# Designing a nanobody against ribosomal protein uL24

Our starting design is a nanobody of 118 residues that sits against strands of its target, uL24, a protein of the bacterial large ribosomal subunit. Nothing here rests on a binding measurement: structures and outcomes alike are computed.

Target: MPRFIRTKNVNEHAVKTKVKRGDEVVVLAGKEKGRRGKVVSVDSKTMKCIVEGLNEYKKHVKSQPGGQPGGIITIAMPIHLSNVMVIDKTTGKPTRVGRRWVNDRWLRYAKVSDQLIDSE

Starting nanobody: QVQLVETGGGLVQAGGSLRLSCATSGFKFSLNVNGWYRQAPGKERELVASINLGGRIDYADSVKGRFTISRDNAKNTISLEMNSLKPDDTAVYYCNINSFYDPGATNWGQGTQVTVSS

This is the structural model for those sequences.
């Protein structure tokens, strides 16, 4: 049976993102530029993420009969992945992310330090 | 459509504790703020505690230090642990979703009654 699968390359080129939940990132542009935070979720379809404590907006909601009570809520807005960069834990510096084949799977590594980001 | 079911209410003496739970519809990468609200007889519904998609938690001043909101994404539940309950906490408690892009947060459940006796 000939090999019909290049899952390594297909998965690497498909919808997988270089930023994953749990990463520490720095924001590269906009009002949060230079601030750091932990990624709490990633949406690979929209290429956006939610970063803990960043890109938050307060909204005043007016009270309405039978509806939403009035008050202030805080909305977390997503940040596009092009506007964040992973922080390499080894050096503490922002880094581009590469992939390396280790123990039968693709793992991310920090290009600035050549160290693995993902646990084996 | 979001489905919201509140449980855990009951009758408790002042100083007691209760844990409310709310099952929410599926995990979504969204801008929704999940929260606990309450409505006492003859009063307007008020926000008690909220947790946003990024994990930020806000409490009403009247419950700070006594109530704790948490969310379990694996179980799709939101909980409110209520300690040091006072008679003024007596109300029907509702969980709900409020969204910057979906202001029609009219999806209220039946609520769960909390009654705190003296």
């Amino acid at each position: 049976m000939p090999r019909f699968i290049r899952t390594k390359n297909v998965n690497e080129h498909a919808v997988k993102t270089k930023v994953k939940r749990g990463d520490e990132v720095v924001v590269l542009a906009g009002k949060e530029k230079g601030r750091r935070g932990k990624v709490v979720s990633v949406d690979s379809k929209t290429m956006k993420c939610i970063v803990e404590g960043l890109n938050e907006y307060k909204k005043h909601v007016k009270s309405q009969p039978g509806g939403q009570p009035g008050g202030i809520i805080t909305i977390a807005m997503p940040i596009h992945l092009s506007n964040v960069m992973v922080i390499d834990k080894t050096t503490g510096k922002p880094t581009r992310v590469g992939r390396r084949w280790v123990n039968d799977r693709w793992l991310r590594y920090a290009k600035v330090s050549d160290q693995l980001i993902d646990s084996e | 459509q979001v489905q919201l079911v509140e449980t855990g209410g009951g009758l408790v003496q002042a100083g007691g504790s209760l844990r409310l739970s709310c099952a929410t519809s599926g995990f979504k990468f969204s801008l929704n703020v999940n929260g606990w609200y309450r409505q006492a007889p003859g009063k307007e519904r008020e926000l008690v505690a909220s947790i946003n998609l990024g994990g930020r938690i806000d409490y009403a001043d009247s419950v700070k230090g006594r109530f704790t909101i948490s969310r379990d994404n694996a179980k799709n539940t939101i909980s409110l642990e209520m300690n040091s309950l006072k008679p003024d906490d007596t109300a029907v408690y509702y969980c709900n979703i409020n969204s910057f892009y979906d202001p029609g947060a009219t999806n209220w459940g039946q609520g769960t009654q909390v009654t705190v006796s003296s």

Numbering runs sequentially along each chain, with no antibody scheme. The binder's CDR2 meets target E56 and T74 through N52, R56 and D58, while its L53 rests on target I50. Binder V33, N98 and F100 cover the greasy patch of target I73, I75 and M77, and the framework reaches target S63 and P69. Each design we try is built on, and compared with, the best design so far.

## 1. Y101W and A105Q

We begin in CDR3, where Y101 has no stable contact with the target and A105 just grazes target Q68. The pair of changes is predicted to impair binding. Neither new side chain finds a steady partner. Binder E44 loses its hydrogen bond to target S63, against which binder R45 now packs, so the extra bulk seems to buy nothing.

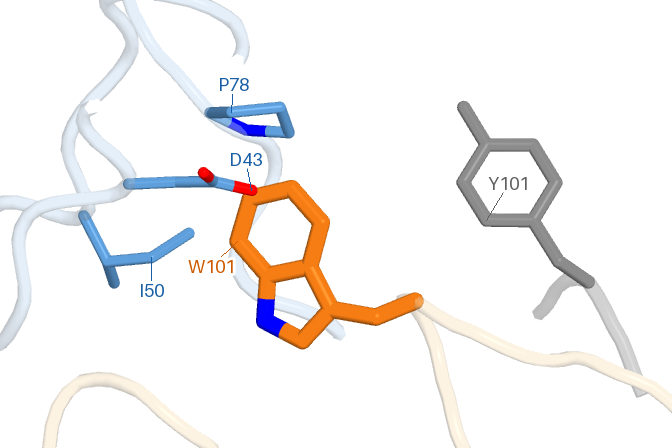
Y101W near target D43, I50 and P78, with the old side chain gray, the new one orange and target residues blue, as in all close-ups. Throughout, dashed lines are the polar contacts of just the one model drawn; the text goes by what most predictions agree on, which may be fewer bonds.

## 2. R56Q

Binder R56 packs against target E56 and T74, forming a salt bridge with the former and a hydrogen bond with the latter, but it also lies near the positive target K58. With glutamine, the design is far less likely to bind, by the model. No reliable pose emerges. Perhaps glutamine gives up the salt bridge without offering a well-placed substitute.

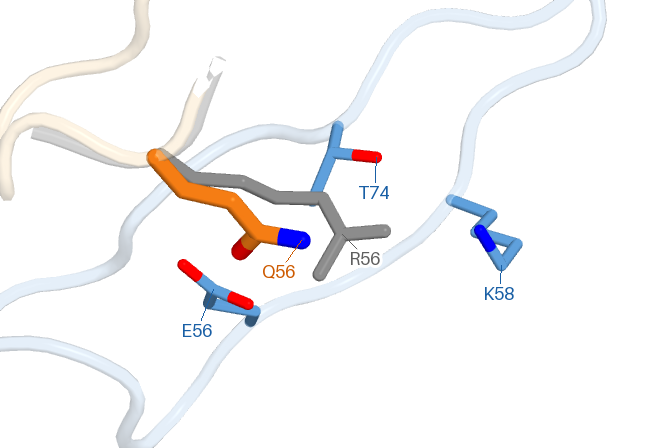
R56Q with target E56, K58 and T74.

## 3. D58N and Y101S

Binder D58 hydrogen-bonds to target T74, while Y101 holds nothing steadily. This design scores far below the start, and its placement is uncertain. Asparagine keeps aspartate's shape but drops its charge, which may matter here, though we cannot separate the two changes.

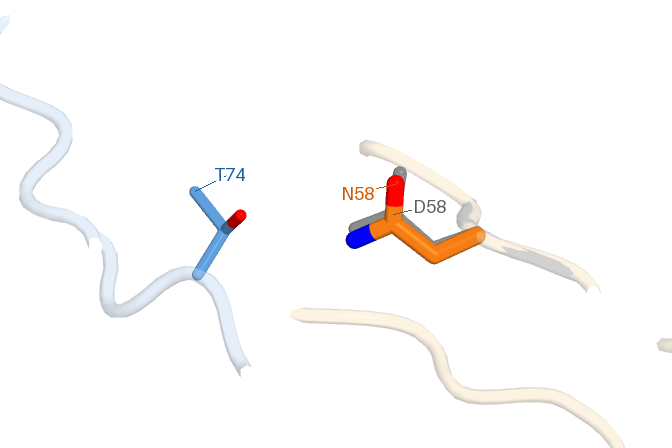
D58N with target T74.

## 4. N52W and N98E

Binder N52 hydrogen-bonds to target E56 and the backbone of T74; binder N98 bonds to target Q68 and packs on I73. Replacing both is predicted to be strongly deleterious. The model cannot settle on a pose. Tryptophan may crowd a tight polar site, or glutamate may sit badly beside an isoleucine.

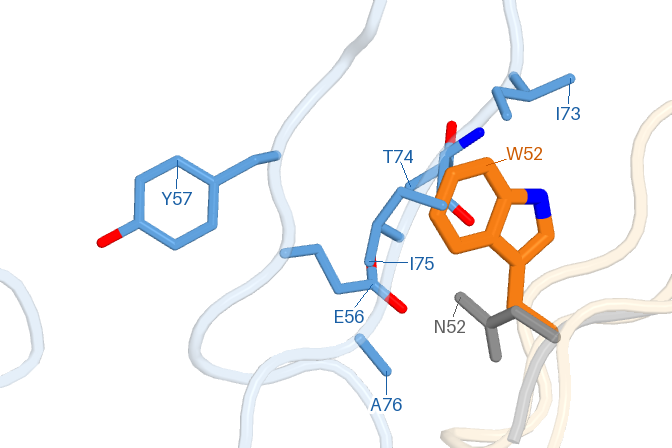
N52W with target E56, Y57 and I73 through A76.

## 5. G54M and R56K

In CDR2, G54 lightly brushes target V40, I50, E52 and A76, and R56 has its salt bridge to target E56. The result scores far below the start, with no dependable pose. Lysine retains the charge but not arginine's hydrogen-bonding geometry, and methionine needs much more room than glycine. Either could be responsible.

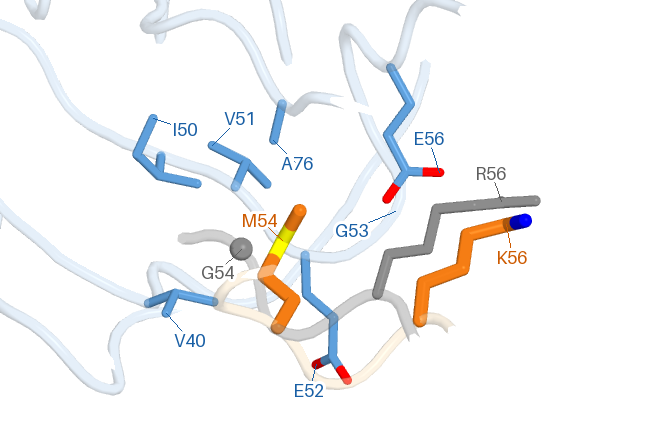
G54M and R56K with target V40, I50 through G53, E56 and A76.

## 6. R56S

We return to the arginine lying against target E56 and T74, close to K58. Serine is predicted to improve binding, and this becomes the best design so far.

S56 hydrogen-bonds to target E56 and still packs on T74, while binder D58 gains a salt bridge to target K58. In the framework, E44 trades target S63 for the backbone of Q68, and the backbone of R45 picks up S63. Removing a positive charge near K58 probably helps, but glutamine removes it too, so serine's small size likely matters as well.

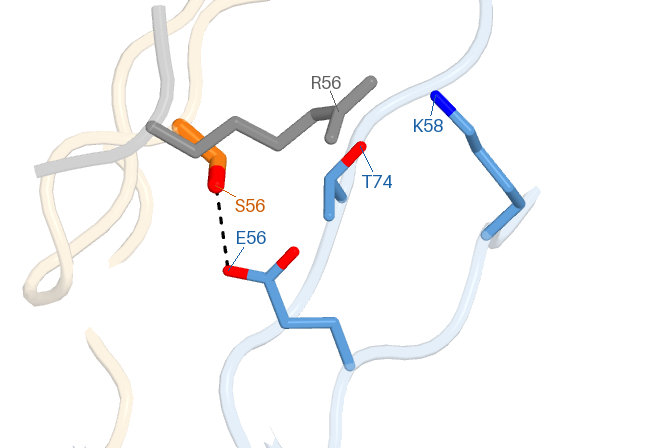
R56S with target E56, K58 and T74.

## 7. S50R

Binder S50, in CDR2, makes only glancing contact with target I72 and I73. Arginine here is predicted to impair binding severely. There is no trustworthy pose to inspect, but a long, charged side chain plausibly fits poorly against these isoleucines.

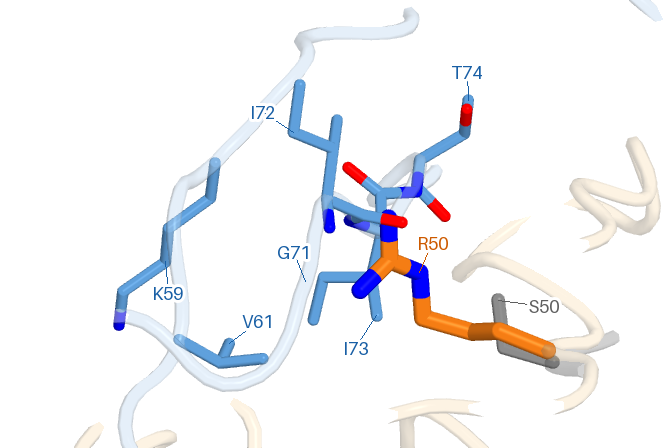
S50R with target K59, V61 and G71 through T74.

## 8. D58V

Binder D58 now pairs with target K58, packs on I73 and hydrogen-bonds to both the side chain and backbone of T74. Valine makes the design much less likely to bind, by the model, and leaves its position unresolved. It could supply packing, but neither the salt bridge nor those hydrogen bonds.

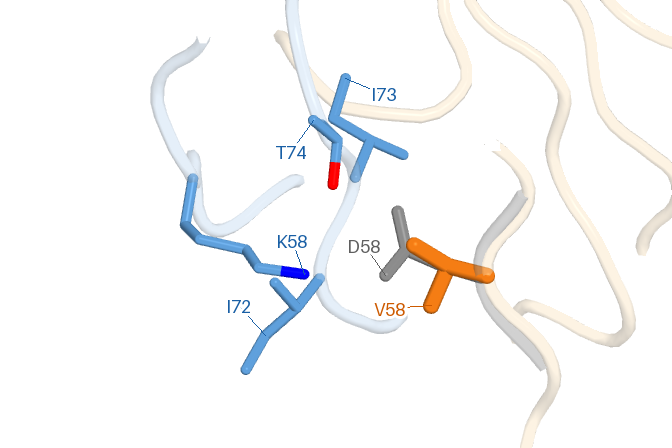
D58V with target K58, I72, I73 and T74.

## 9. D58R

Next we reverse the charge of that same aspartate, the partner of target K58 and T74. The change is predicted to be highly deleterious, again without a credible pose. Arginine would likely face repulsion from the lysine that aspartate attracts.

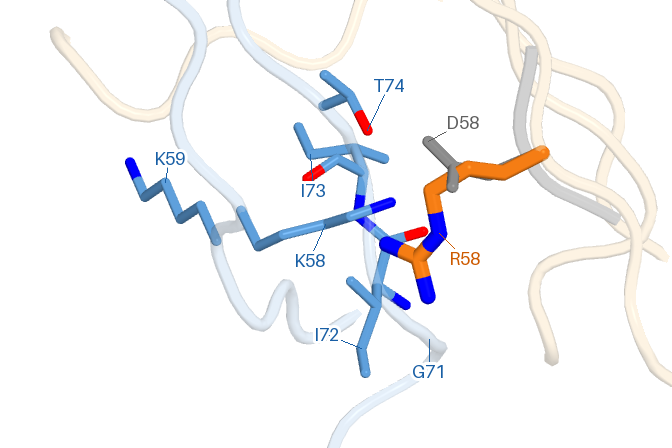
D58R with target K58, K59 and G71 through T74.

## 10. F29W and V33L

In CDR1, F29 has no lasting target contact, and V33 skims target I73, T74 and I75. The design scores below the best so far. W29 packs on target S41 and L33 on target I73, but the pose shifts. Binder E44 and R45 lose their hydrogen bonds, and binder L47 leaves target G71. The local gains apparently cost framework contacts.

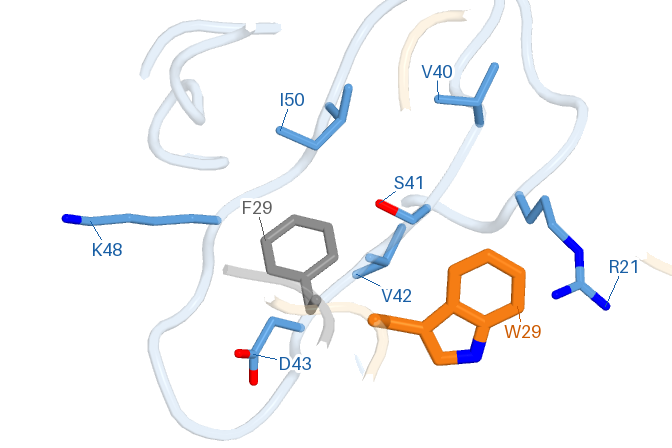
F29W with target R21, V40 through D43, K48 and I50.

## 11. G54R and P103I

Binder G54 sits loosely by target V40, I50, E52 and A76, while P103 in CDR3 has no steady partner. Together, these changes are predicted to impair binding greatly. No convincing pose is found. Arginine may be too large for the glycine's site, though losing proline could also unsettle CDR3.

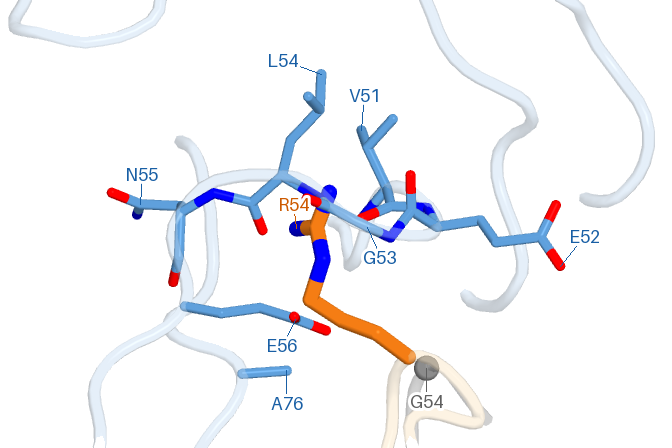
G54R with target V51 through E56 and A76.

## 12. G54S

Now we change that lightly touching glycine alone, adding only a small polar side chain. The design scores far below the best so far. S54 does hydrogen-bond to target E56, so the contacts do not explain the drop. Possibly a hydroxyl is unwelcome beside the nonpolar target V40, I50 and A76.

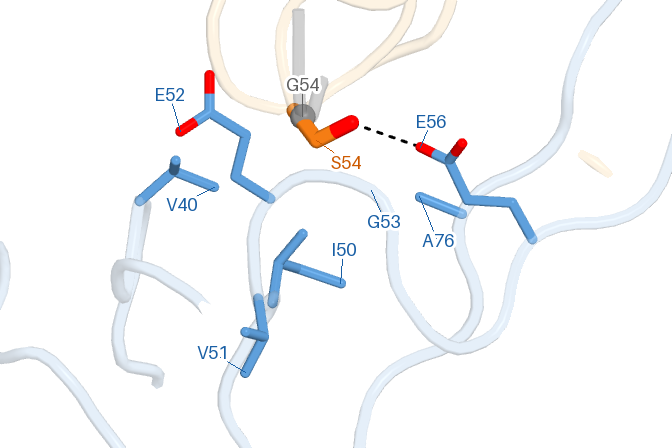
G54S with target V40, I50 through G53, E56 and A76.

## 13. P103D

Binder P103 still lacks a regular contact. Aspartate is predicted to be about neutral, and we keep proline. D103 packs against target K62, forms a salt bridge with it and bonds to the backbone of target G66. The backbone of binder F100 gains a bond to target K59, while binder N52 stops packing on target T74. Exposed polar contacts may barely repay the water they displace.

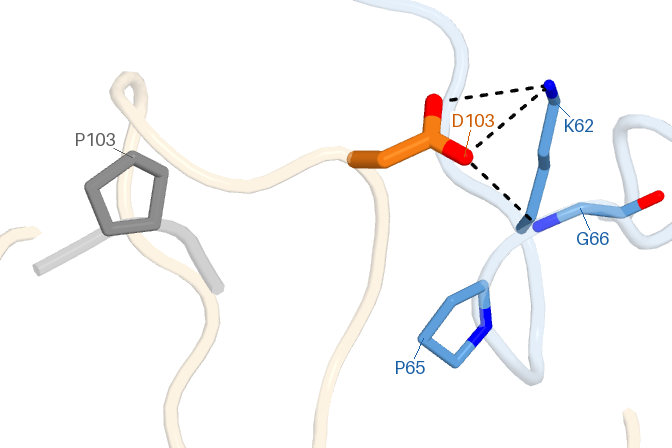
P103D with target K62, P65 and G66.

## 14. L31F and G54P

L31 in CDR1 has no consistent contact, and G54 only brushes target V40, I50, E52 and A76. This design is more likely to bind, by the model, and we carry both changes forward.

P54 packs on all those residues, although binder N52 loses its packing on target T74. F31 remains without a steady partner. Proline is compact, nonpolar and rigid, so it may fill the site and steady CDR2 in a way serine, methionine and arginine cannot. Still, it is not tested apart from L31F.

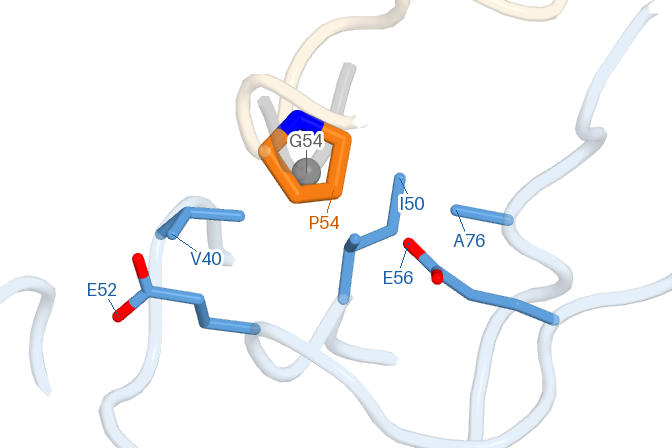
G54P with target V40, I50, E52, E56 and A76.

## 15. F100V

In the best design so far, binder F100 only grazes target V61. Valine scores about level with it, so phenylalanine stays. V100 lightly touches target V61 and I73, suggesting that the ring contributes little in this pose.

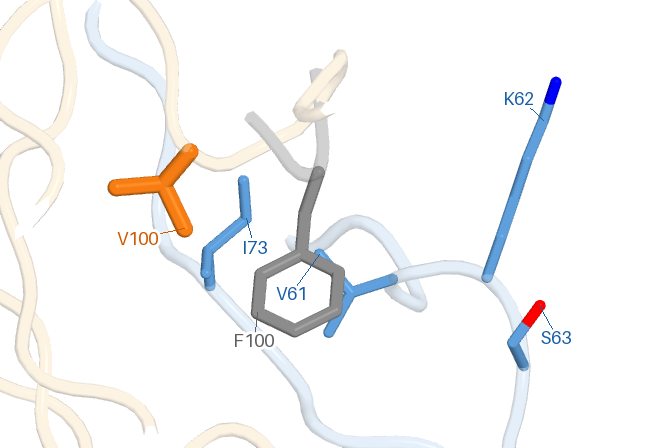
F100V with target V61, K62, S63 and I73.

## 16. N98V and G104V

At this stage, neither of these CDR3 residues contacts the target steadily. The two valines are predicted to be beneficial, giving a new best design so far.

V104 packs on target K62, Q64 and P65, while V98 brushes target V61 and I73. The pose shifts, bringing binder F29 onto target S41, V42 and D43 and costing binder R45 its backbone bond to target S63. Broader packing is a likely reason for the gain, which belongs to the pair.

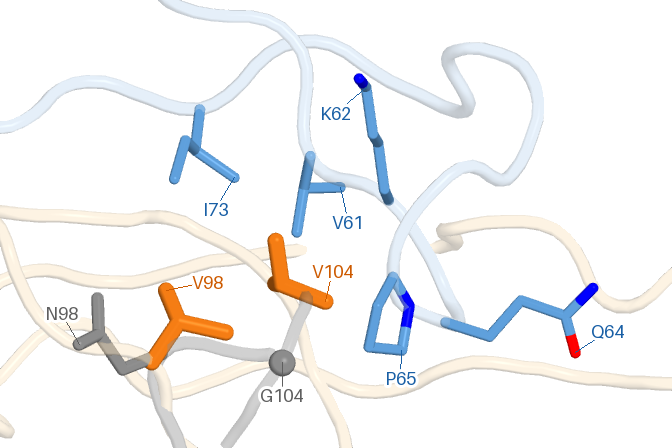
G104V and N98V with target V61, K62, Q64, P65 and I73.

## 17. N32Y and V104L

N32 in CDR1 just reaches target I50, and binder V104 rests on the target loop at K62, Q64 and P65. Enlarging both is predicted to impair binding sharply. Neither replacement holds a contact. In the shifted pose, binder Y37 meets target S63 and binder V98 packs on target I73, but binder F29 leaves target S41 through D43. Either larger side chain may spoil the fit.

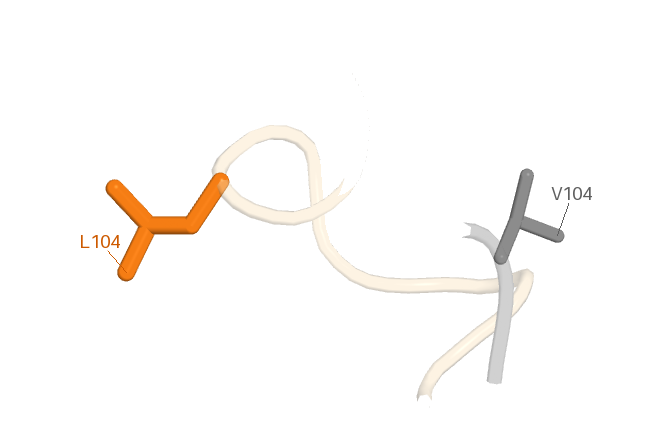
V104L, with no target residue close enough to be drawn.

## 18. D58P

Binder D58 retains its salt bridge to target K58 and hydrogen bonds to T74, and packs on I72 and I73. With proline, the design scores far below the best so far and has no well-defined pose. Like every other replacement tried here, proline lacks the carboxylate, and it may also distort the backbone.

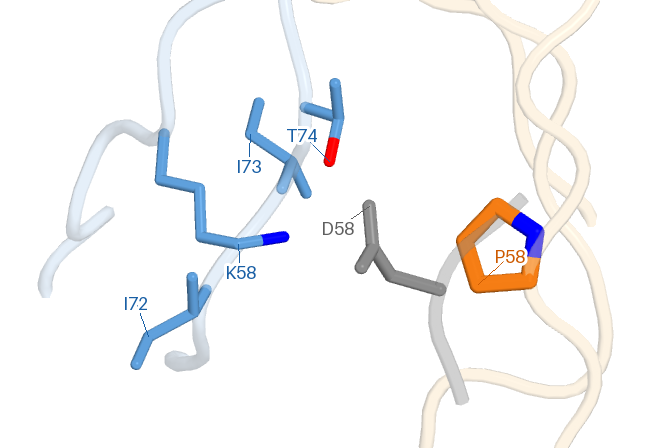
D58P with target K58, I72, I73 and T74.

## 19. S50F and P103R

Binder S50 now packs on target I73. Binder P103 packs on target V61 and shares a backbone hydrogen bond with K62. The changed design is less likely to bind, by the model. F50 still meets target I73, and R103 keeps the backbone bond while packing on target K59 and I75. However, binder F29 loses target S41 through D43, which may outweigh the new packing.

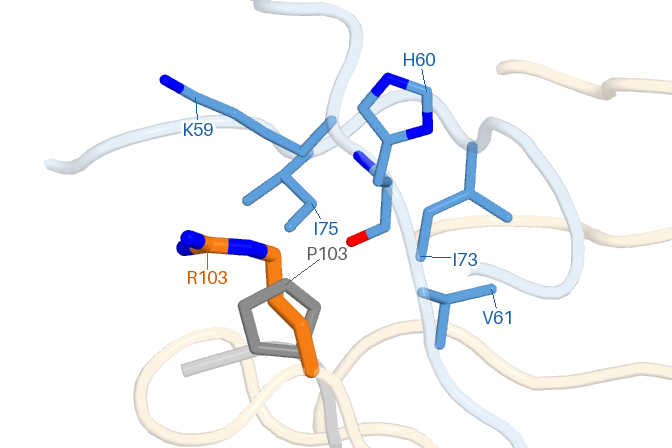
P103R with target K59, H60, V61, I73 and I75.

## What this target wants from a binder

The best design overall is design 16, carrying L31F, G54P, R56S, N98V and G104V. It scores far above the start, and its predicted interface is confident.

Final nanobody: QVQLVETGGGLVQAGGSLRLSCATSGFKFSFNVNGWYRQAPGKERELVASINLPGSIDYADSVKGRFTISRDNAKNTISLEMNSLKPDDTAVYYCNIVSFYDPVATNWGQGTQVTVSS

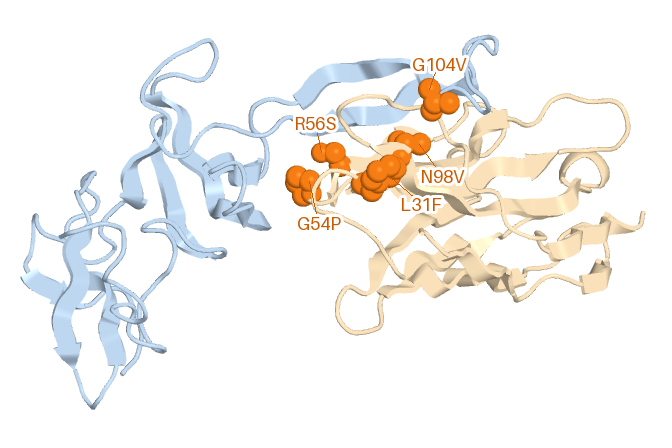
The final complex, with the target pale blue, the binder pale orange and side chains that differ from the start as orange spheres.

The predictions favor a compact CDR2 with precise polar contacts. Binder N52 and a small S56 hydrogen-bond to target E56, while aspartate at binder position 58 engages target K58 and T74. Beside them, proline at binder position 54 fits against target V40, I50, E52 and A76.

Around this core, they favor nonpolar packing. Binder F29 covers target S41 through D43, and binder V33 and F100 meet target I75, though the ring at 100 appears dispensable in an earlier pose. Binder V104 rests on the target's K62 to P65 loop, with binder P103 and A105 bonding backbone to backbone with K62. Framework Y37 and L47 pack on target V61.

They disfavor replacing binder D58, putting serine or long side chains at 54, glutamine at 56 or arginine at 50, and adding bulk that pulls the binder off its other contacts. A new hydrogen bond or salt bridge alone does not ensure better predicted binding.